Researcher: We start from a 68-residue minibinder against shikimate kinase from Alphaproteobacteria. How does it sit?

Target sequence: MNEINLNKELKAKKLFLVGFMATGKTTIGKRISSKLDLPFFDSDREIEFFSNISINDFFEAHGEDKFREIEKKVIFNKIKNNNMNGFVMSLGGGAYLNKSIRQLIDSVGISIWLNGSIDIIYNRIIKSRNERPLTKKFNSKEKLKKLLNERTLYYKKASVKVNIIKASKERMTEIILRKINNHINKKK

Starting binder: MSPAMRAVVALFRRYDRRYPPEARAELRSFDWDDPALAEELRDLADDDELGVLAELALIRIEYQRRRR

The predicted pose of the binder on its target:
């Protein structure tokens, strides 16, 4: 699907990228938003920008419950203040687990699950911390796989499933846009 | 609303995919220790649109204070 052949309805849609860490939600989300000429939001980046606290430090300082409360408020606020507009939003890896977030997202837009295999995810995490390991929670591939399996029970509820392959970000973006466009056309 | 608060609100309302360097610099230039700023943020806590901004900014202020 080339940019000329993209469905005009797609440019009016709210597109939500969901999935586990290291699946490329933010990078792919930015590319999709650029191709569709839509605003791009990233819920984790919004929190980090205005709080000036990394997500990891936020968890350490305030706990997971407080972070999930803020995360929900940020996501709901961005949707409410853009209800008549299309946009692309990347969600943090735990956001789609929340039933209220899932229900709102799927009522107003299209959720796209970027499904990465444990091997792809693990390899990307190792590469990103080759000199400066940042998270000790994921010291083993087995702990990471367990968390992925638990969260997949929720990600699979998304409207569109895309399997991440070893391809350029540009090719992945085109594959995702075609799947979204096919999803919209099937619902007609 | 003070000029500082108007600037923060403008950043919050902007469709900014990358948060350009000038926006980051502007946020860092604010006197986050100013009690007047904290009071304005508390006054916004129940605002339907700006309440989440106020909460994030107040968390920022508290976090910076604890690390001193």
């Amino acid at each position: 699907m080339n940019e000329i052949n993209l469905n005009k309805e797609l440019k009016a849609k709210k597109l939500f990228l969901v999935g586990f860490m290291a699946t490329g939600k933010t990078t792919i989300g930015k590319r999709i938003s650029s191709k569709l000429d839509l605003p791009f939001f990233d819920s984790d980046r919004e929190i980090e920008f205005f709080s000036n606290i990394s997500i990891n430090d936020f968890f350490e300082a305030h706990g997971e419950d407080k972070f999930r409360e803020i995360e929900k408020k940020v996501i709901f606020n961005k949707i409410k203040n853009n209800n008549m507009n299309g946009f692309v939003m990347s969600l943090g890896g735990g956001a789609y687990l929340n039933k209220s977030i899932r229900q709102l997202i799927d009522s107003v837009g299209i959720s796209i699950w970027l499904n990465g295999s444990i091997d792809i995810i693990y390899n990307r995490i190792i590469k990103s911390r080759n000199e400066r390991p940042l998270t000790k929670k994921f010291n083993s591939k087995e702990k990471l796989k367990k968390l992925l399996n638990e969260r997949t029970l929720y990600y699979k509820k998304a409207s569109v499933k895309v399997n991440i392959i070893k391809a350029s970000k540009e090719r992945m973006t085109e594959i995702i846009l075609r799947k979204i466009n096919n999803h919209i056309n099937k619902k007609k | 609303m003070s000029p500082a608060m108007r600037a923060v609100v403008a950043l919050f309302r902007r469709y900014d995919r990358r948060y350009p360097p000038e926006a980051r610099a502007e946020l860092r230039s604010f006197d986050w220790d100013d009690p007047a700023l904290a009071e304005e943020l508390r006054d916004l806590a129940d605002d339907d649109e700006l309440g989440v901004l106020a909460e994030l900014a107040l968390i920022r202020i508290e976090y910076q204070r604890r690390r001193r």

Modeller: The structures and binding outcomes here are all computed, and none is measured. The binder gathers around the target helix bearing Phe49 and Phe50. Binder Leu11, Phe12, Leu27, Leu53 and Leu56 touch Phe50, while Tyr19, Ala23, Arg24 and Leu27 meet Phe49. The binder's fourth helix, from Val52 to Tyr63, also lies against target residues including Phe58, Ile70 and Val74.

Researcher: Should glutamine in place of binder Arg67 go into affinity maturation?

Modeller: No, it is predicted to undermine binding. Neither side chain, near the end of the fourth helix, holds a steady contact with the target. Binder Asp16 gains a backbone hydrogen bond to target Lys78, but the contacts don't explain the decline. The starting design remains the incumbent, our best so far.

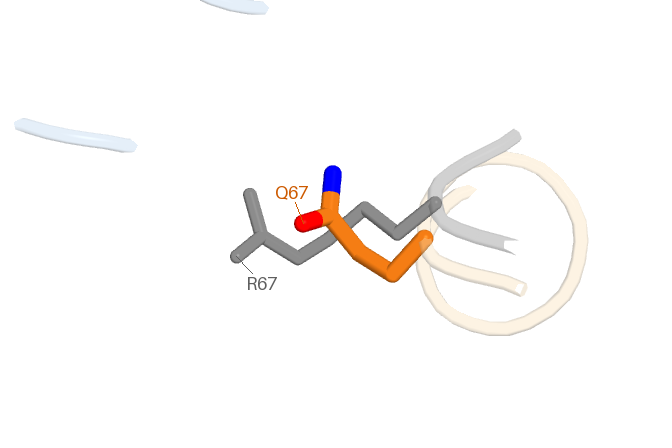
Glutamine in place of binder Arg67, with the old side chain gray and the new one orange; target residues, blue in these close-ups, are too distant to appear here. These views use one predicted model apiece and draw its polar contacts as dashes; the text counts only contacts that most of the models share.

Researcher: Is complex formation favoured or disfavoured by histidine in place of binder Leu56?

Modeller: Strongly disfavoured in the prediction. Leucine reaches from the fourth helix into a hydrophobic patch of target Ile47, Phe50 and Ile70. With histidine, the binder has no reliable placement. A rigid, polar ring probably suits neither the shape nor the chemistry there, so leucine stays.

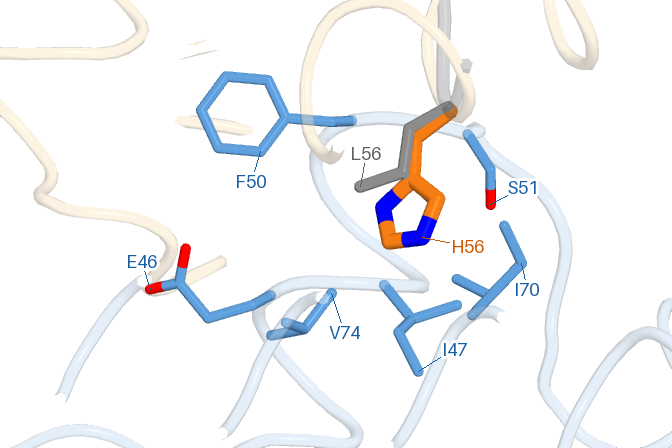
Histidine in place of binder Leu56, laid onto the earlier pose, near target Ile47, Phe50 and Ile70.

Researcher: What does methionine in place of binder Ile59 do to binding?

Modeller: Nothing, by the prediction. Isoleucine rests against target Phe58, His62 and Ile70. Methionine keeps Phe58 and His62 and trades Ile70 for Lys66, so a flexible hydrophobic chain seems an adequate substitute. A salt bridge also appears between binder Asp48 and target Lys80. With no net gain, the incumbent stands.

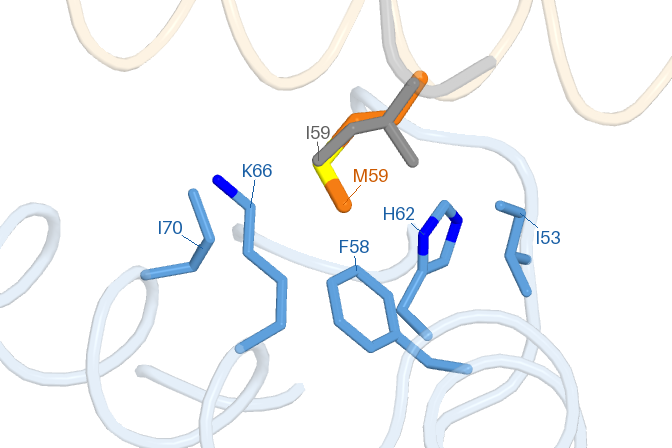
Methionine in place of binder Ile59, beside target Phe58, His62, Lys66 and Ile70.

Researcher: What happens if we go with methionine in place of binder Arg17?

Modeller: Predicted binding gets weaker. This loop arginine only grazes target Pro39 and Phe40, whereas methionine settles against Phe40 and Phe41, and the bridge from binder Asp48 to target Lys80 appears again. Those added contacts don't account for a loss. We keep arginine.

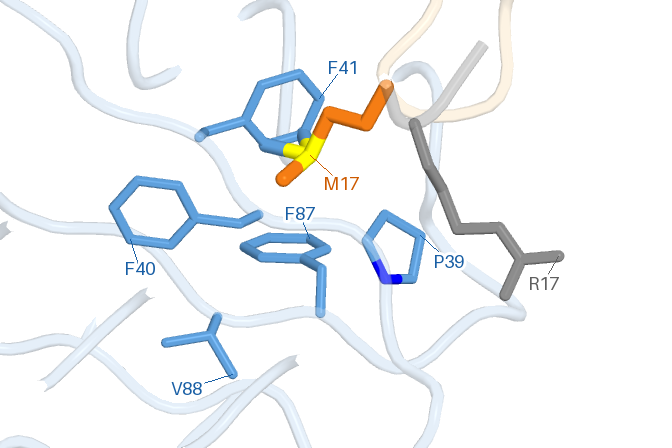
Methionine in place of binder Arg17, with the old binder laid onto the new pose, near target Pro39, Phe40 and Phe41.

Researcher: Tag glutamate in place of binder Arg24 as better, worse or a tie.

Modeller: A predicted tie. Both residues lean from the second helix onto target Phe49. Since reversing the charge makes little difference, the contact probably relies on the side chain's carbon stem. The incumbent is unchanged.

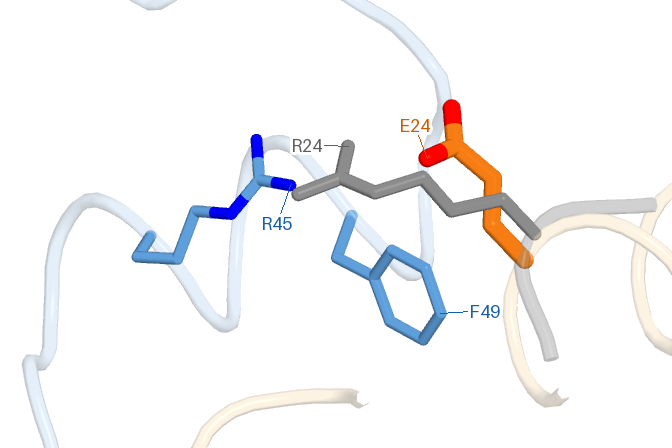
Glutamate in place of binder Arg24, near target Arg45 and Phe49.

Researcher: Glycine in place of binder Leu11: good idea or bad idea?

Modeller: Bad idea, as modelled binding drops. Leucine in the first helix covers part of target Phe50, and glycine has no side chain to do that. It may loosen the helix too. Binder Arg28 picks up target Phe49, apparently without compensating, so leucine stays.

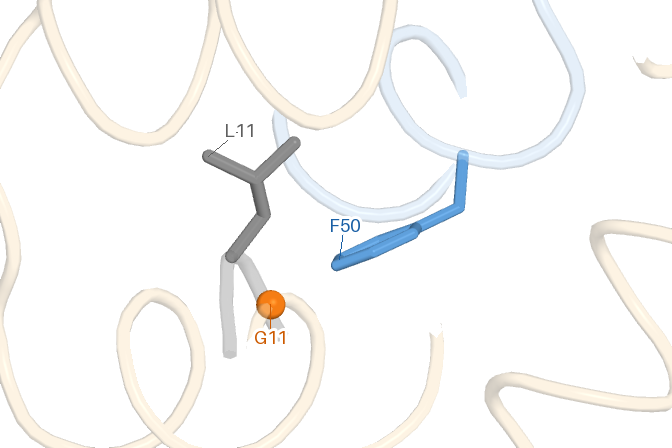
Glycine in place of binder Leu11, next to target Phe50.

Researcher: Should we carry forward leucine in place of binder Glu55?

Modeller: No, it is expected to undermine binding severely. This fourth-helix glutamate forms salt bridges with target Lys66 and Lys73 and touches Ile70. Leucine keeps only Ile70. It removes a possible repulsion from target Glu69, and binder Asp48 pairs with target Lys80, but leaving the other lysines without their partner seems to cost much more.

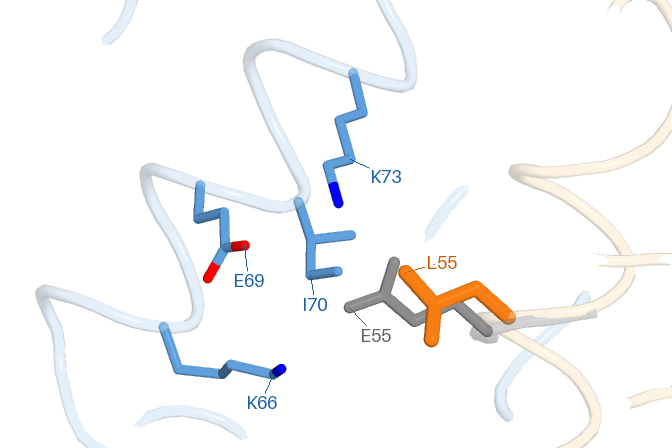
Leucine in place of binder Glu55, among target Lys66, Glu69, Ile70 and Lys73.

Researcher: Does threonine in place of binder Glu49 favour or disfavour the complex?

Modeller: It is predicted to disfavour it. In the loop before the fourth helix, glutamate makes a backbone hydrogen bond to target Asn77. With threonine, the bond goes to Asn81 instead. Losing the negative charge near a lysine-rich stretch of target may matter, though the contacts don't establish that. Glutamate stays.

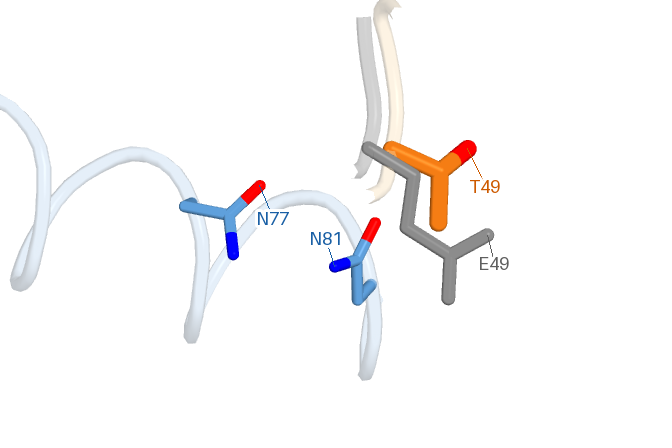
Threonine in place of binder Glu49, near target Asn77 and Asn81.

Researcher: Give me a verdict on phenylalanine in place of binder Leu56.

Modeller: Decline, and a steep one in the prediction. Leucine's fit among target Ile47, Phe50 and Ile70 gives way to a complex with no dependable arrangement. Phenylalanine is hydrophobic yet fares as histidine does, which suggests this site has no room for a ring. The mutation is dropped.

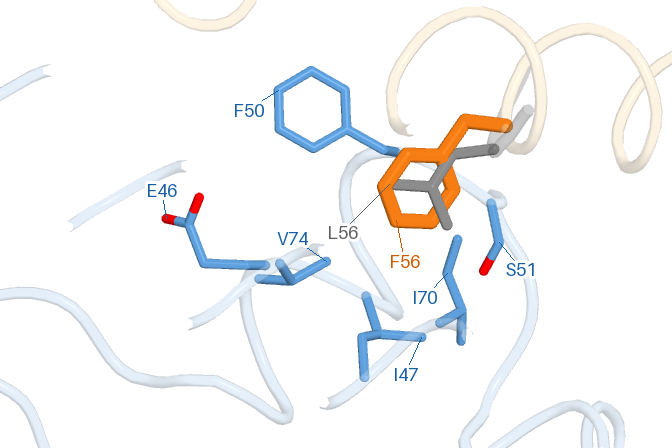
Phenylalanine in place of binder Leu56, near target Ile47, Phe50 and Ile70.

Researcher: What happens to binding with leucine in place of binder Ala57?

Modeller: It is predicted to improve. Alanine in the fourth helix hardly reaches target Phe50, while leucine presses against it, plausibly filling spare space beside the ring. Elsewhere, binder Asp16 meets target Pro39 and hydrogen-bonds to the backbone of Phe40, and binder Arg17 makes a backbone-to-backbone bond with Phe40. These may contribute too. This variant becomes the incumbent.

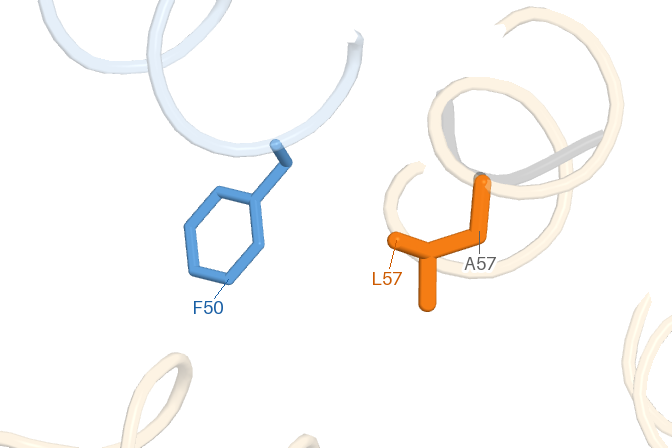
Leucine in place of binder Ala57, beside target Phe50.

Researcher: Better, worse or a tie for alanine in place of binder Arg18?

Modeller: A tie, as computed. Neither residue at this loop position engages the target steadily. Binder Asp16 loses target Pro39 and Phe40, binder Phe12 loses target Asn77, and binder Asp48 gains target Lys80. Those changes either cancel or matter little. The incumbent keeps Leu57 and Arg18.

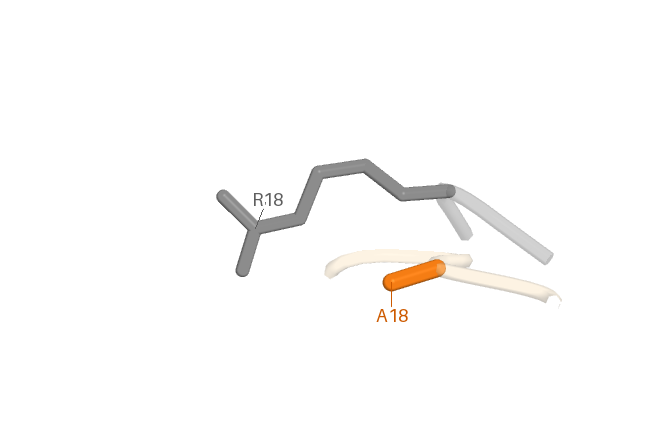
Alanine in place of binder Arg18, with no target residue near enough to draw.

Researcher: Is phenylalanine in place of binder Leu53 a good idea or a bad one?

Modeller: A bad one, with a large drop in predicted binding. Leucine in the fourth helix touches target Phe50, and phenylalanine adds Asn77. But binder Phe12 loses Asn77, and binder Tyr15 leaves target Pro39 and Asn85 for Phe50. The bigger ring seems to displace its neighbours, and the returning bridge from binder Asp48 to target Lys80 doesn't rescue it. Leucine stays.

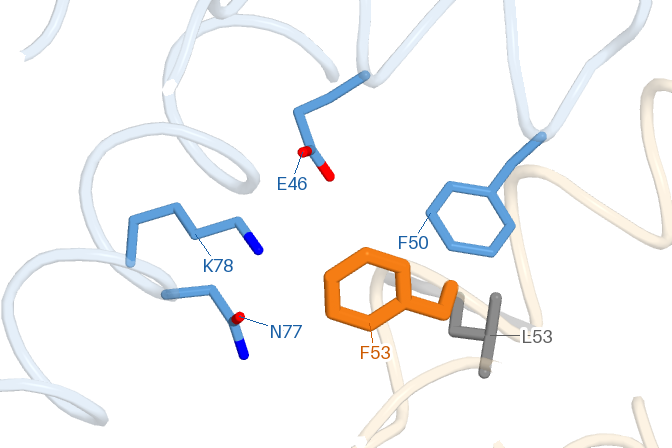
Phenylalanine in place of binder Leu53, near target Phe50 and Asn77.

Researcher: Should methionine in place of binder Leu27 go into affinity maturation?

Modeller: Yes, it is predicted to boost binding. Both side chains reach from the second helix to target Phe49 and Phe50. With methionine, binder Val8 and Tyr19 also touch Phe50, while Tyr19 gives up target Arg45. The unbranched, flexible chain may let its neighbours close in around the ring. The new incumbent carries Met27 and Leu57.

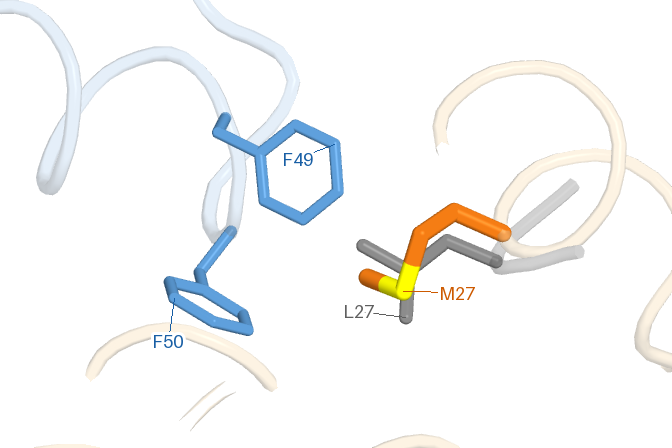
Methionine in place of binder Leu27, against target Phe49 and Phe50.

Researcher: Is the complex favoured or disfavoured by valine in place of binder Ile59?

Modeller: Disfavoured, according to the prediction. Valine keeps target His62 and finds Ser51, but loses Phe58 and Ile70, and binder Tyr19 slips off target Phe50. Methionine also loses Ile70 yet holds Phe58 and ties, so valine is probably too short to span this site. Isoleucine stays.

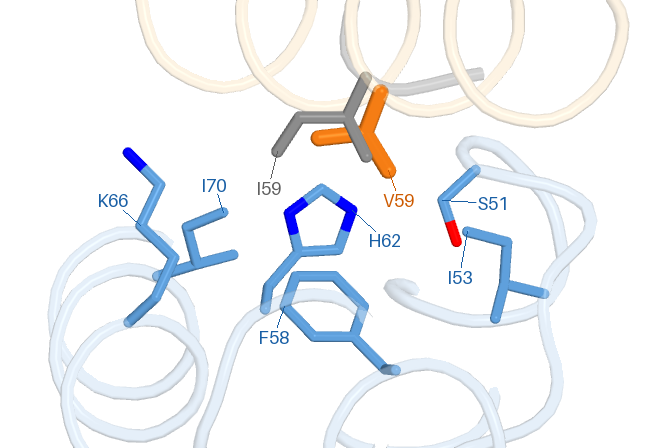
Valine in place of binder Ile59, near target Ser51, Phe58, His62 and Ile70.

Researcher: What is the consequence of alanine in place of binder Arg66?

Modeller: None, as far as predicted binding goes. Late in the fourth helix, arginine just brushes target Ala61 and His62, so there seems little to lose when alanine falls out of reach. Binder Phe12 gains a backbone hydrogen bond to target Lys78, without evident benefit. The incumbent holds.

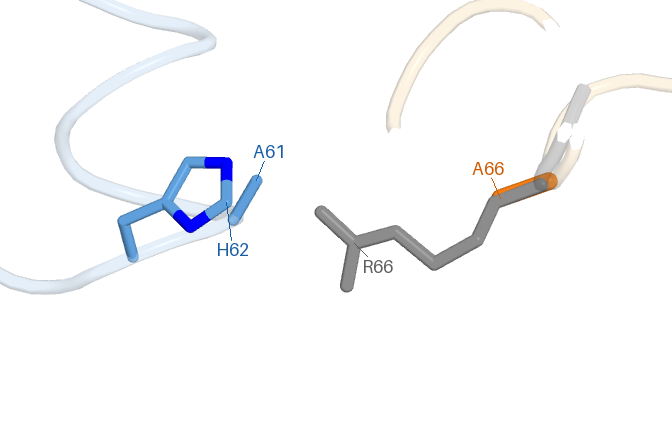
Alanine in place of binder Arg66, near target Ala61 and His62.

Researcher: What if we go with threonine in place of binder Arg60?

Modeller: Predicted binding gets much weaker. In the incumbent, this fourth-helix arginine hydrogen-bonds to the backbone of target Phe49 and Phe50 and lies along Ser51 and Asn52. Backbone carbonyls at the end of a helix are natural partners for its positive tip. Threonine is probably too short to reach them, and the binder's position becomes uncertain. We keep arginine.

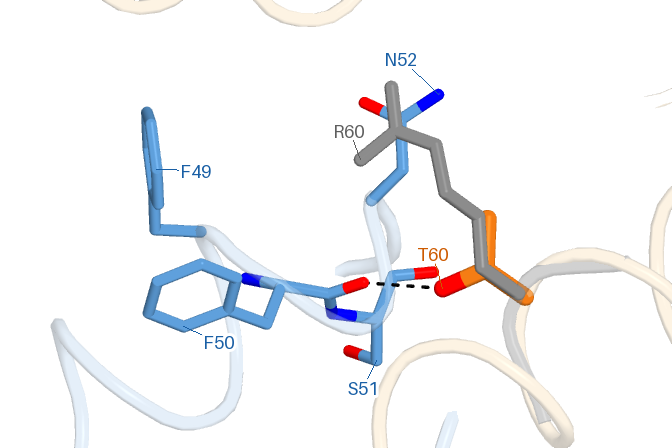
Threonine in place of binder Arg60, near target Phe49, Phe50, Ser51 and Asn52.

Researcher: How would you tag methionine in place of binder Glu49: better, worse or a tie?

Modeller: Worse, in the prediction. Methionine preserves the backbone hydrogen bond to target Asn77 and adds contact with Asn81, so the contacts offer no explanation. Like threonine, it removes the negative charge, which may be the shared cause. This step leaves the incumbent as it is.

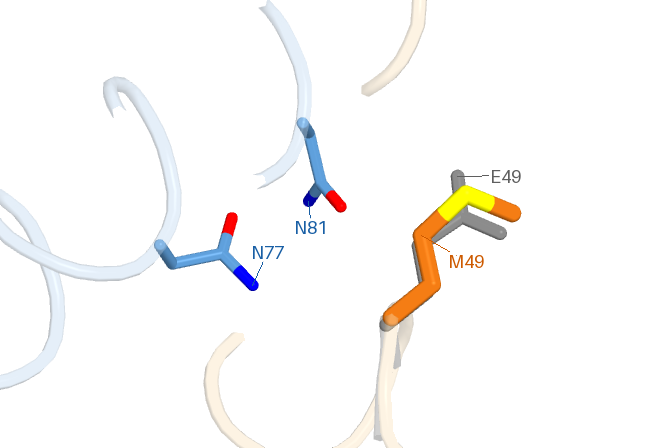
Methionine in place of binder Glu49, beside target Asn77 and Asn81.

Researcher: Which design comes out best overall?

Modeller: The one with methionine in place of Leu27 and leucine in place of Ala57. It is predicted to bind better than the start, with a confidently modelled interface.

Final binder: MSPAMRAVVALFRRYDRRYPPEARAEMRSFDWDDPALAEELRDLADDDELGVLAELLLIRIEYQRRRR

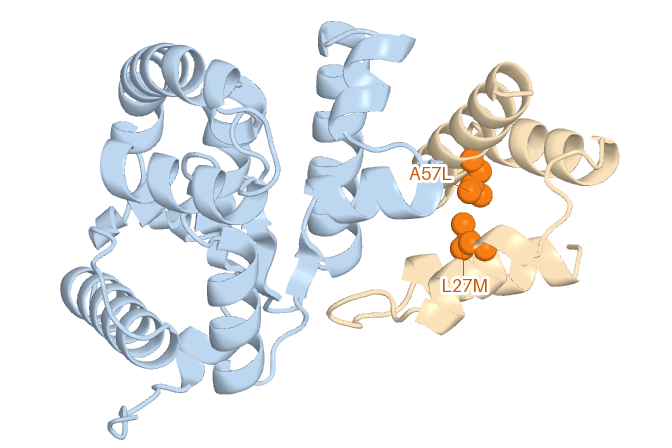
The final complex, with the target pale blue, the binder pale orange and the side chains that differ from the start as orange spheres.

Researcher: So what does this target want from a binder?

Modeller: The predictions favour close hydrophobic cover of target Phe49 and Phe50. Binder Leu11, Met27, Leu53 and Leu57 supply it, along with Val8, Phe12 and Tyr19, whose individual worth is untested. They also favour leucine at binder position 56, among target Ile47, Phe50 and Ile70, and isoleucine or methionine at 59, long enough to reach target Phe58.

Around that core, they favour binder Glu55 paired with target Lys66 and Lys73, and binder Arg60 bonded to the target backbone. Binder Arg17, Glu49 and Arg67 are best retained too, for less clear reasons, while positions 18, 24 and 66 tolerate the mutations tried.

The predictions argue against rings at binder positions 53 and 56, smaller residues at 11 and 59, and removing the charged side chains at 55 and 60. Extra contacts alone are a poor guide, since the bridge from binder Asp48 to target Lys80 appears only in variants that tie or lose.